Biochemist: The target is a Tsi6 domain-containing protein, or possibly one domain of it, and the binder is a 91-residue minibinder.

Target sequence: MIKLNNLSTDLKHVTVEYLDIVNYEIARENICGYIFLLSRLSKDAEPTEKMQMESKVQDLIYYRDNLQIEDKDNIQKVLNTLIPEYQAEQNNQTAKKN

Starting binder: MSETDLERLERIHEAEAKRRIKRVLDLVDDVEDIEIFVDSVDDEQFARMAKAVAALIKSAPDPERKRKLAEMLELLPKRDNKLADKLRKLS

Modelled complex:
Amino acid sequence: MIKLNNLSTDLKHVTVEYLDIVNYEIARENICGYIFLLSRLSKDAEPTEKMQMESKVQDLIYYRDNLQIEDKDNIQKVLNTLIPEYQAEQNNQTAKKN
Amino acid sequence: MSETDLERLERIHEAEAKRRIKRVLDLVDDVEDIEIFVDSVDDEQFARMAKAVAALIKSAPDPERKRKLAEMLELLPKRDNKLADKLRKLS
Repeated sequence: MIKLNNLSTDLKHVTVEYLDIVNYEIARENICGYIFLLSRLSKDAEPTEKMQMESKVQDLIYYRDNLQIEDKDNIQKVLNTLIPEYQAEQNNQTAKKN
Repeated sequence: MSETDLERLERIHEAEAKRRIKRVLDLVDDVEDIEIFVDSVDDEQFARMAKAVAALIKSAPDPERKRKLAEMLELLPKRDNKLADKLRKLS
């Protein structure tokens, strides 16, 4: 399970470039995709697993809503760690449906 | 930011939205699943998502995918109404 860095950072002096905007938007969109995936899977899950998925959904919602475009370290962590975790779960679900 | 950079950014976002919708379609069985998808959409990206759904309807390969996409498009406007209701309660 990925642990994300603290989001409360002084970002006042961080310069934001075009690629940072792209990465921020991709990160945010993929977090939303993961929220959907876990929410959909929790519908069918046994009670203990359902609670774990719902808890993670709340953490993802909180993280998405507090992710700042100036926070390059957390954006990179989403791109390099969280998105692969999400893609792995997607691939697992596609294999089950086939 | 140049005009070319803005155009490239919009193309990236449009492609990502379509890719997400295609993955969602593989996991949707009923209306409740579509409602879960709509609830997961970022408020700031609602219009972009609706546009992508509408575009995918035009190229949908079969009637079942087309029906699911049409339902997604219909439900996305309802999310806007929920936000308007929240804003009214705050005033």

Where do they meet?

Structural biologist: On a helical face of the target that includes Y18 and V22, acidic E25 and E29, nonpolar C32 and F36, and basic R28, R40, K43 and R64. Every structure and binding effect here is a computed estimate, not a measurement.

Biochemist: The starting binder is the current lead. Suppose someone swaps in D33E+R48E. Would that be an upgrade for binding?

Structural biologist: No, a large predicted downgrade. In the lead, D33 on helix 2 forms salt bridges with target R40 and K43, and R48 on helix 3 pairs with target E25. The variant cannot be placed reliably, so its contacts are unknown. Repulsion between binder E48 and target E25 is plausible, but either replacement could be responsible.

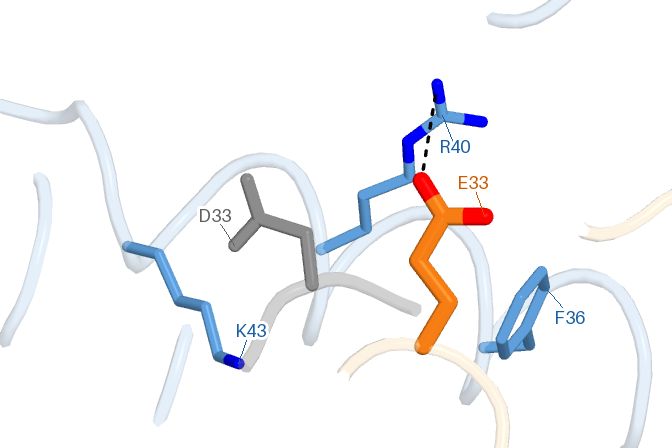
Binder D33E, with the old side chain gray, the new one orange, and target F36, R40 and K43 blue. These views use one predicted model apiece and draw its polar contacts as dashes; the discussion ignores those that don't recur across predictions.

Biochemist: Is binding lower or higher after L9W+F37W?

Structural biologist: Much lower, as modelled. On binder helix 1, W9 keeps leucine's contacts with target Y18 and V22 and adds L19, while W37 on helix 2 still rests against target F36. However, binder L27 loses target F36, and binder H13 shifts from target E25 to V22. The bulky rings may disturb the surrounding fit.

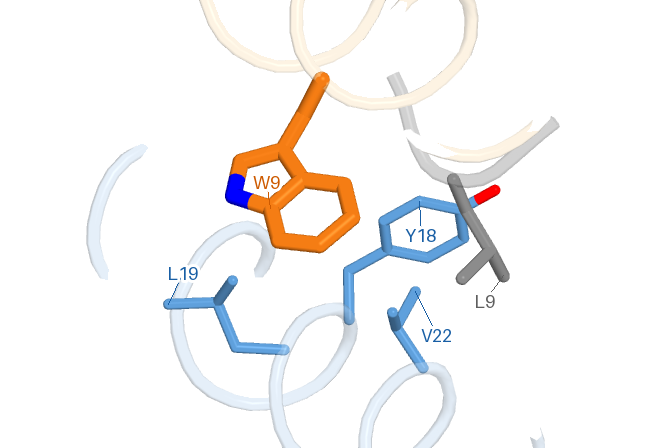
Binder L9W near target Y18, L19 and V22, with the old binder laid onto the new pose.

Biochemist: Does D5E+E32R lose or gain affinity relative to the current lead?

Structural biologist: It is predicted to lose a great deal. Binder position 5 touches target Y18 with either acid. On helix 2, though, E32's salt bridge with target K43 gives way to two neighbouring positive charges, making repulsion the likelier cause.

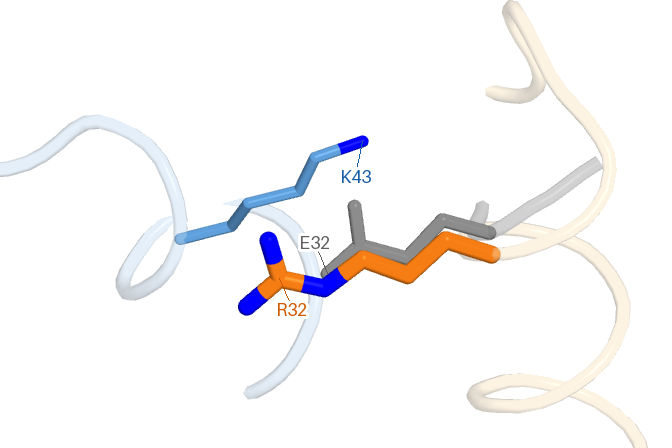
Binder E32R beside target K43.

Biochemist: I need a binder at least as good as the current lead. Does F37D clear that bar?

Structural biologist: No, its predicted binding falls far short. Binder F37 lies against target F36, and with aspartate there, no dependable arrangement of the complex emerges. A small charged group is probably a poor substitute for a ring covering nonpolar surface.

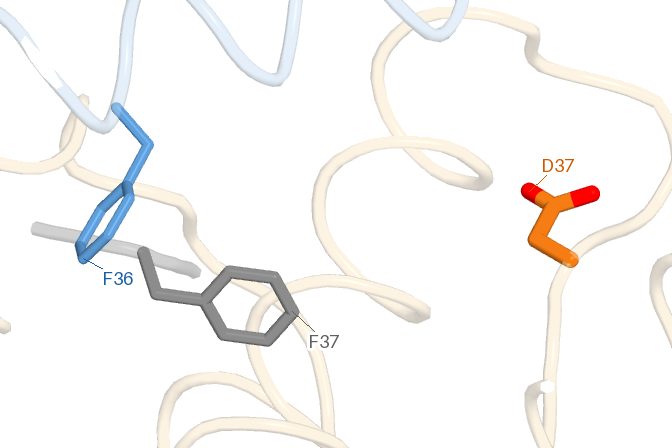
Binder F37D beside target F36, with the variant laid onto the earlier pose.

Biochemist: Would swapping in L27F+D42E be an upgrade?

Structural biologist: Yes, a predicted upgrade, and it becomes the current lead. On binder helix 1, F27 keeps leucine's contact with target F36 and the backbone hydrogen bond to R40, and also reaches target L37, Q90, Q93 and K97. In a binder loop, the longer E42 retains target R28 and C32 and adds a salt bridge to R64, though it nears acidic D65. Binder S40 loses its contacts with target I35 and R64. Broader packing, the extra charge pair or both could explain the gain.

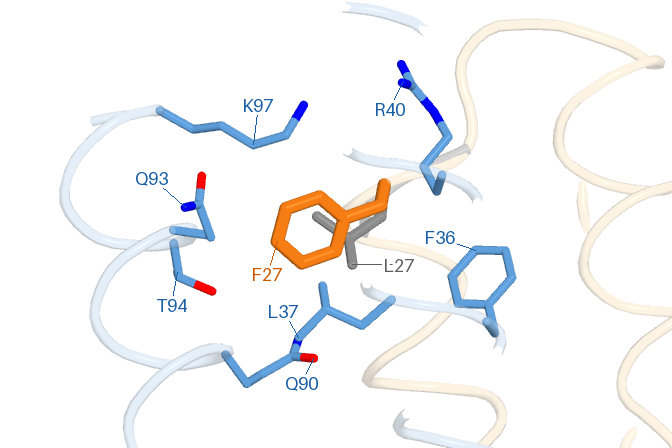
Binder L27F among target F36, L37, R40, Q90, Q93 and K97.

Biochemist: Is binding lower or higher after D5L+E42Y?

Structural biologist: Far lower, by prediction. Binder D5 lies against target Y18 with a backbone hydrogen bond, whereas L5 only grazes it. Binder Y42 still touches target R28, C32 and R64, but a neutral ring cannot preserve the two salt bridges. Either loss could matter.

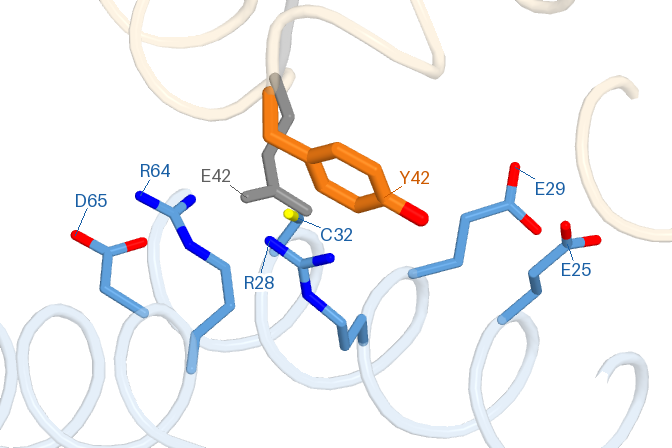
Binder E42Y near target R28, C32, R64 and D65.

Biochemist: Does the I12L+M49F variant lose or gain affinity?

Structural biologist: Its expected affinity drops sharply. Binder I12 on helix 1 touches target V22, and M49 on helix 3 skims target E29; neither replacement holds a consistent contact. Binder D5 and L9 also lose target Y18, although binder L6 picks it up, suggesting that helix 1 sits less favorably.

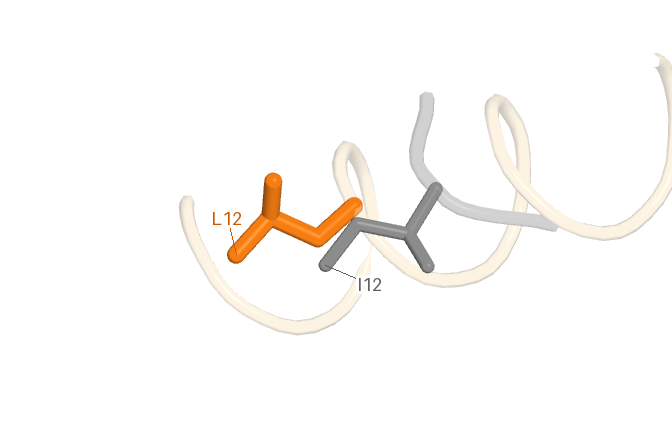
Binder I12L, with the old binder laid onto the new pose and no target residue close enough to draw.

Biochemist: Is F37R+S40Y at least as good as the current lead?

Structural biologist: No, it is predicted to fall well short. Both original helix 2 residues touch target F36, and the variant has no trustworthy placement. Arginine, like aspartate earlier, puts charge where a ring was, and tyrosine may crowd the interface, but their effects cannot be separated.

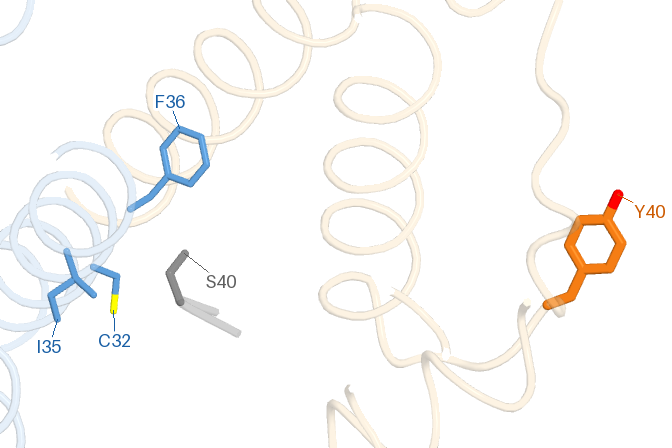
Binder S40Y near target C32, I35 and F36, with the variant laid onto the earlier pose.

Biochemist: Suppose someone swaps in H13L. Is that an upgrade?

Structural biologist: Yes, in predicted binding, and it joins L27F+D42E in the current lead. Leucine on helix 1 sits against target E25, as histidine does, so that contact alone doesn't explain the gain. Along the helix, binder R8 gains target Y18, L9 gains target I21, and E16 hydrogen-bonds to target N30, while binder M1's contact and D5's hydrogen bond with Y18 disappear. Leucine may let the helix settle better.

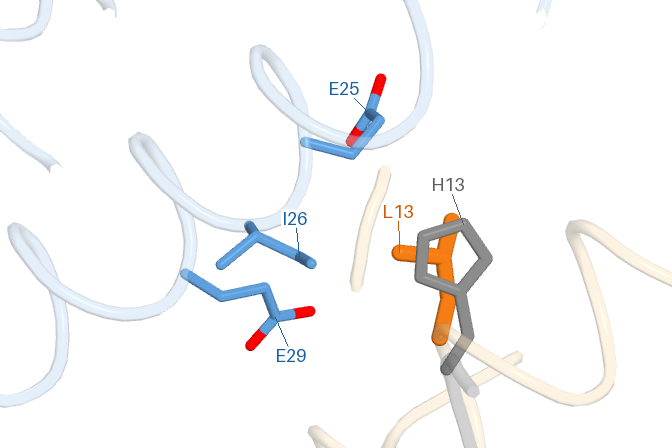
Binder H13L near target E25, I26 and E29.

Biochemist: Is binding lower or higher with R23S+V24R?

Structural biologist: Computed binding is much lower. Binder R23 on helix 1 hydrogen-bonds to target Y86 and leans on Y86 and Q90; serine hardly reaches Q90. Binder R24 keeps valine's contact with target F36 and adds a salt bridge to target E29, but binder R48 loses its own bridge there. Both the lost reach and competition for that acid may contribute.

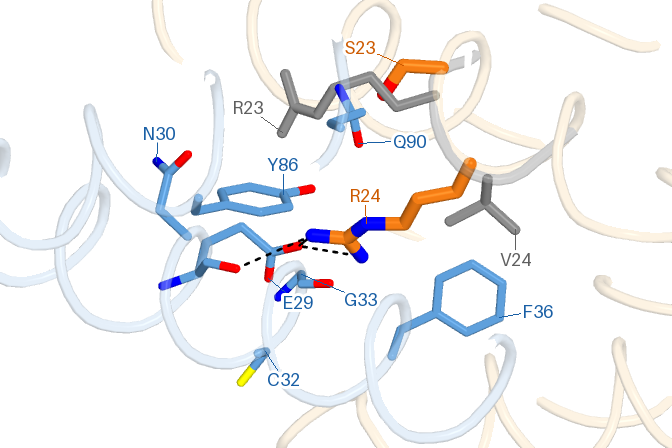
Binder R23S+V24R near target E29, F36, Y86 and Q90.

Biochemist: Does E42F+R48K lose or gain affinity?

Structural biologist: It loses heavily in the prediction, and how it would sit is uncertain. In the lead, E42 bridges target R28 and R64, and R48 bridges target E25 and E29. Phenylalanine cannot form salt bridges, and lysine, though positive, may not span two acids as arginine does.

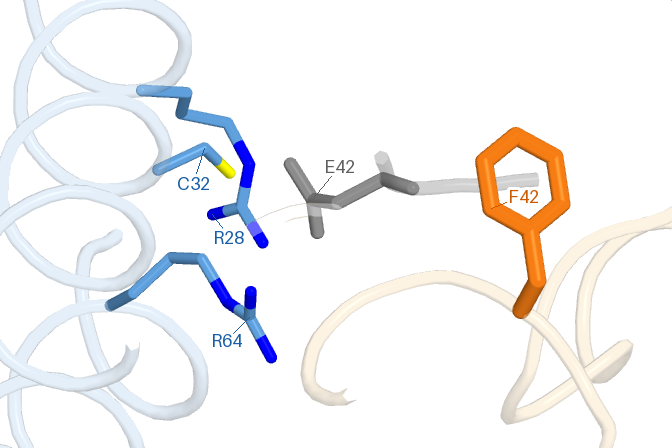
Binder E42F near target R28, C32 and R64, with the variant laid onto the earlier pose.

Biochemist: Does R8E+S40N clear the bar set by the current lead?

Structural biologist: Yes, it matches it in predicted binding, so the lead stays. Binder position 8 largely withdraws from target Y18, and position 40 moves from target F36 to I35. Binder R48's bridge to target E25 also goes, with no evident net cost.

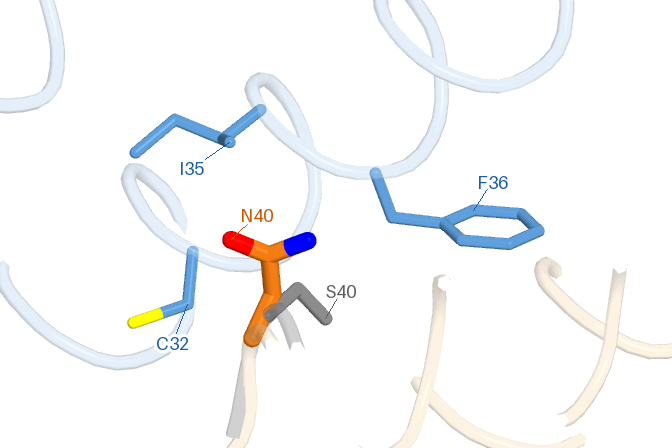
Binder S40N, within R8E+S40N, near target C32, I35 and F36.

Biochemist: Would S40N alone be an upgrade?

Structural biologist: No, more of a wash as modelled, and it is not kept. Asparagine again trades target F36 for I35, and binder I36 loses target S39. Either modest polar side chain seems to fit.

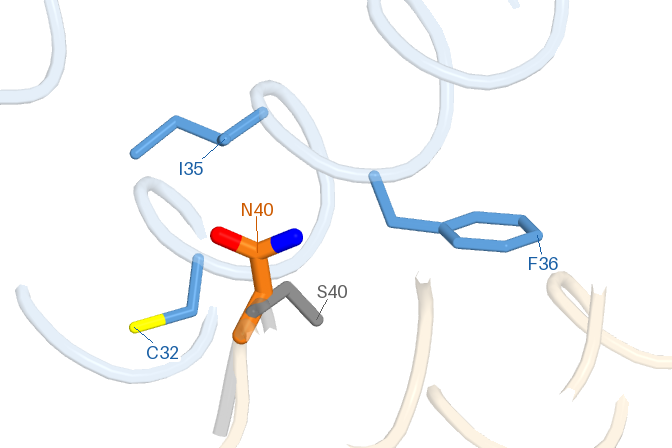
Binder S40N alone near target C32, I35 and F36.

Biochemist: Is binding lower or higher after V24G+D29E?

Structural biologist: Neither; it is predicted to be essentially the same, and the lead stands. Glycine gives up most of binder V24's contact with target F36, while binder loop position 29 keeps its salt bridge with target R40. Binder F27 gains target L41, which might compensate.

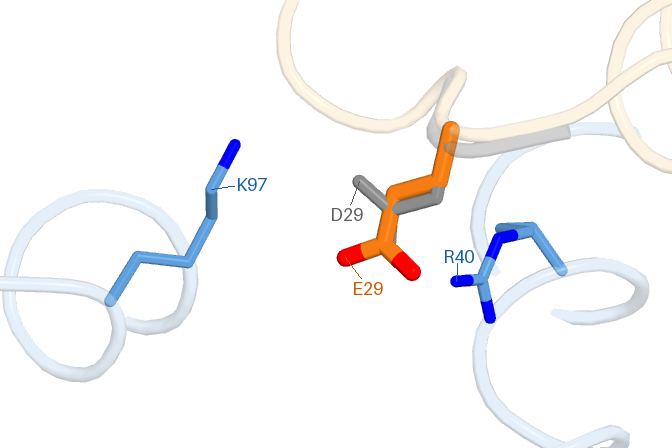
Binder D29E, within V24G+D29E, near target R40 and K97.

Biochemist: Does D29E by itself lose or gain affinity?

Structural biologist: Neither gain nor loss is expected, so the lead keeps aspartate. Both acids pair with target R40, suggesting that length matters little here. It also implies that V24G costs little in the paired variant.

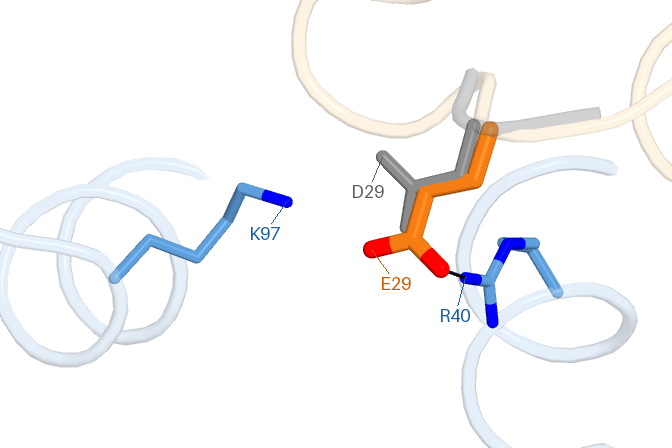
Binder D29E alone near target R40 and K97.

Biochemist: I need something no worse than the current lead. Does D5Q+E32Q qualify?

Structural biologist: Yes, it is a predicted match, though it does not replace the lead. Binder Q5 loses aspartate's contact with target V14 but stays on Y18, adding a backbone hydrogen bond. Binder Q32 still touches target K43 without the salt bridge. Set beside E32R, this suggests that neutralizing the charge is easier to tolerate than reversing it.

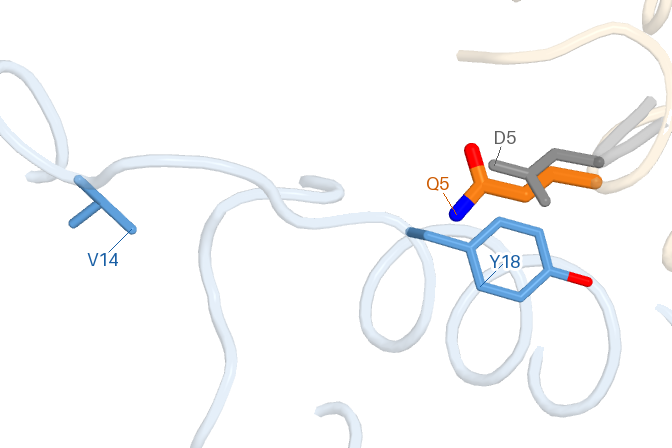
Binder D5Q near target V14 and Y18.

Biochemist: Which design comes out best overall?

Structural biologist: The one carrying H13L+L27F+D42E. It is predicted to bind better than the starting binder, and its interface is modelled with confidence.

Final binder: MSETDLERLERILEAEAKRRIKRVLDFVDDVEDIEIFVDSVEDEQFARMAKAVAALIKSAPDPERKRKLAEMLELLPKRDNKLADKLRKLS

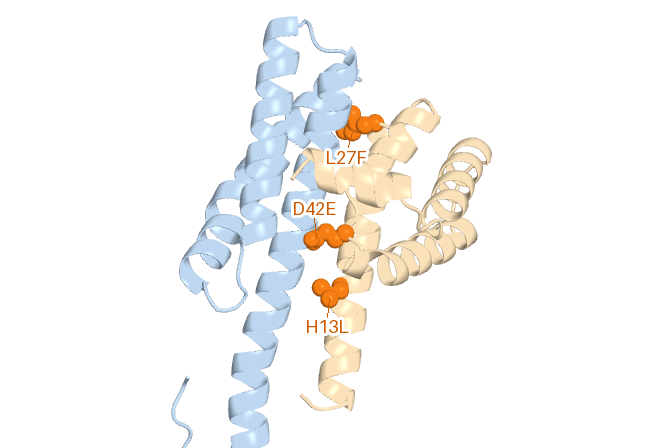
The final complex, with the target pale blue, the binder pale orange, and the H13L, L27F and D42E side chains as orange spheres.

Biochemist: What does this target want from a binder?

Structural biologist: The predictions favor nonpolar cover for target F36, flanked by complementary charges. Binder F27, I36 and F37 supply that cover, with the clearest evidence for F37. Along helix 1, they favor leucine at 13, the only gain traced to a single replacement, with L9 and I12 against target V22.

Around that core, the favored binder has E42 facing target R28 and R64, acids at 29, 30 and 33 facing target R40 and K43, R20 and R48 facing the target's E25 and E29 patch, and R23 reaching target Y86. Binder positions 5, 8, 24, 29, 32 and 40 each tolerate some change.

The predictions argue against a charged residue at binder 37, like charges opposite target K43 or E25, aromatic rings at binder 42, and tryptophans at binder 9 and 37 together. Most of these warnings come from paired replacements, so the blame on any one position remains an inference.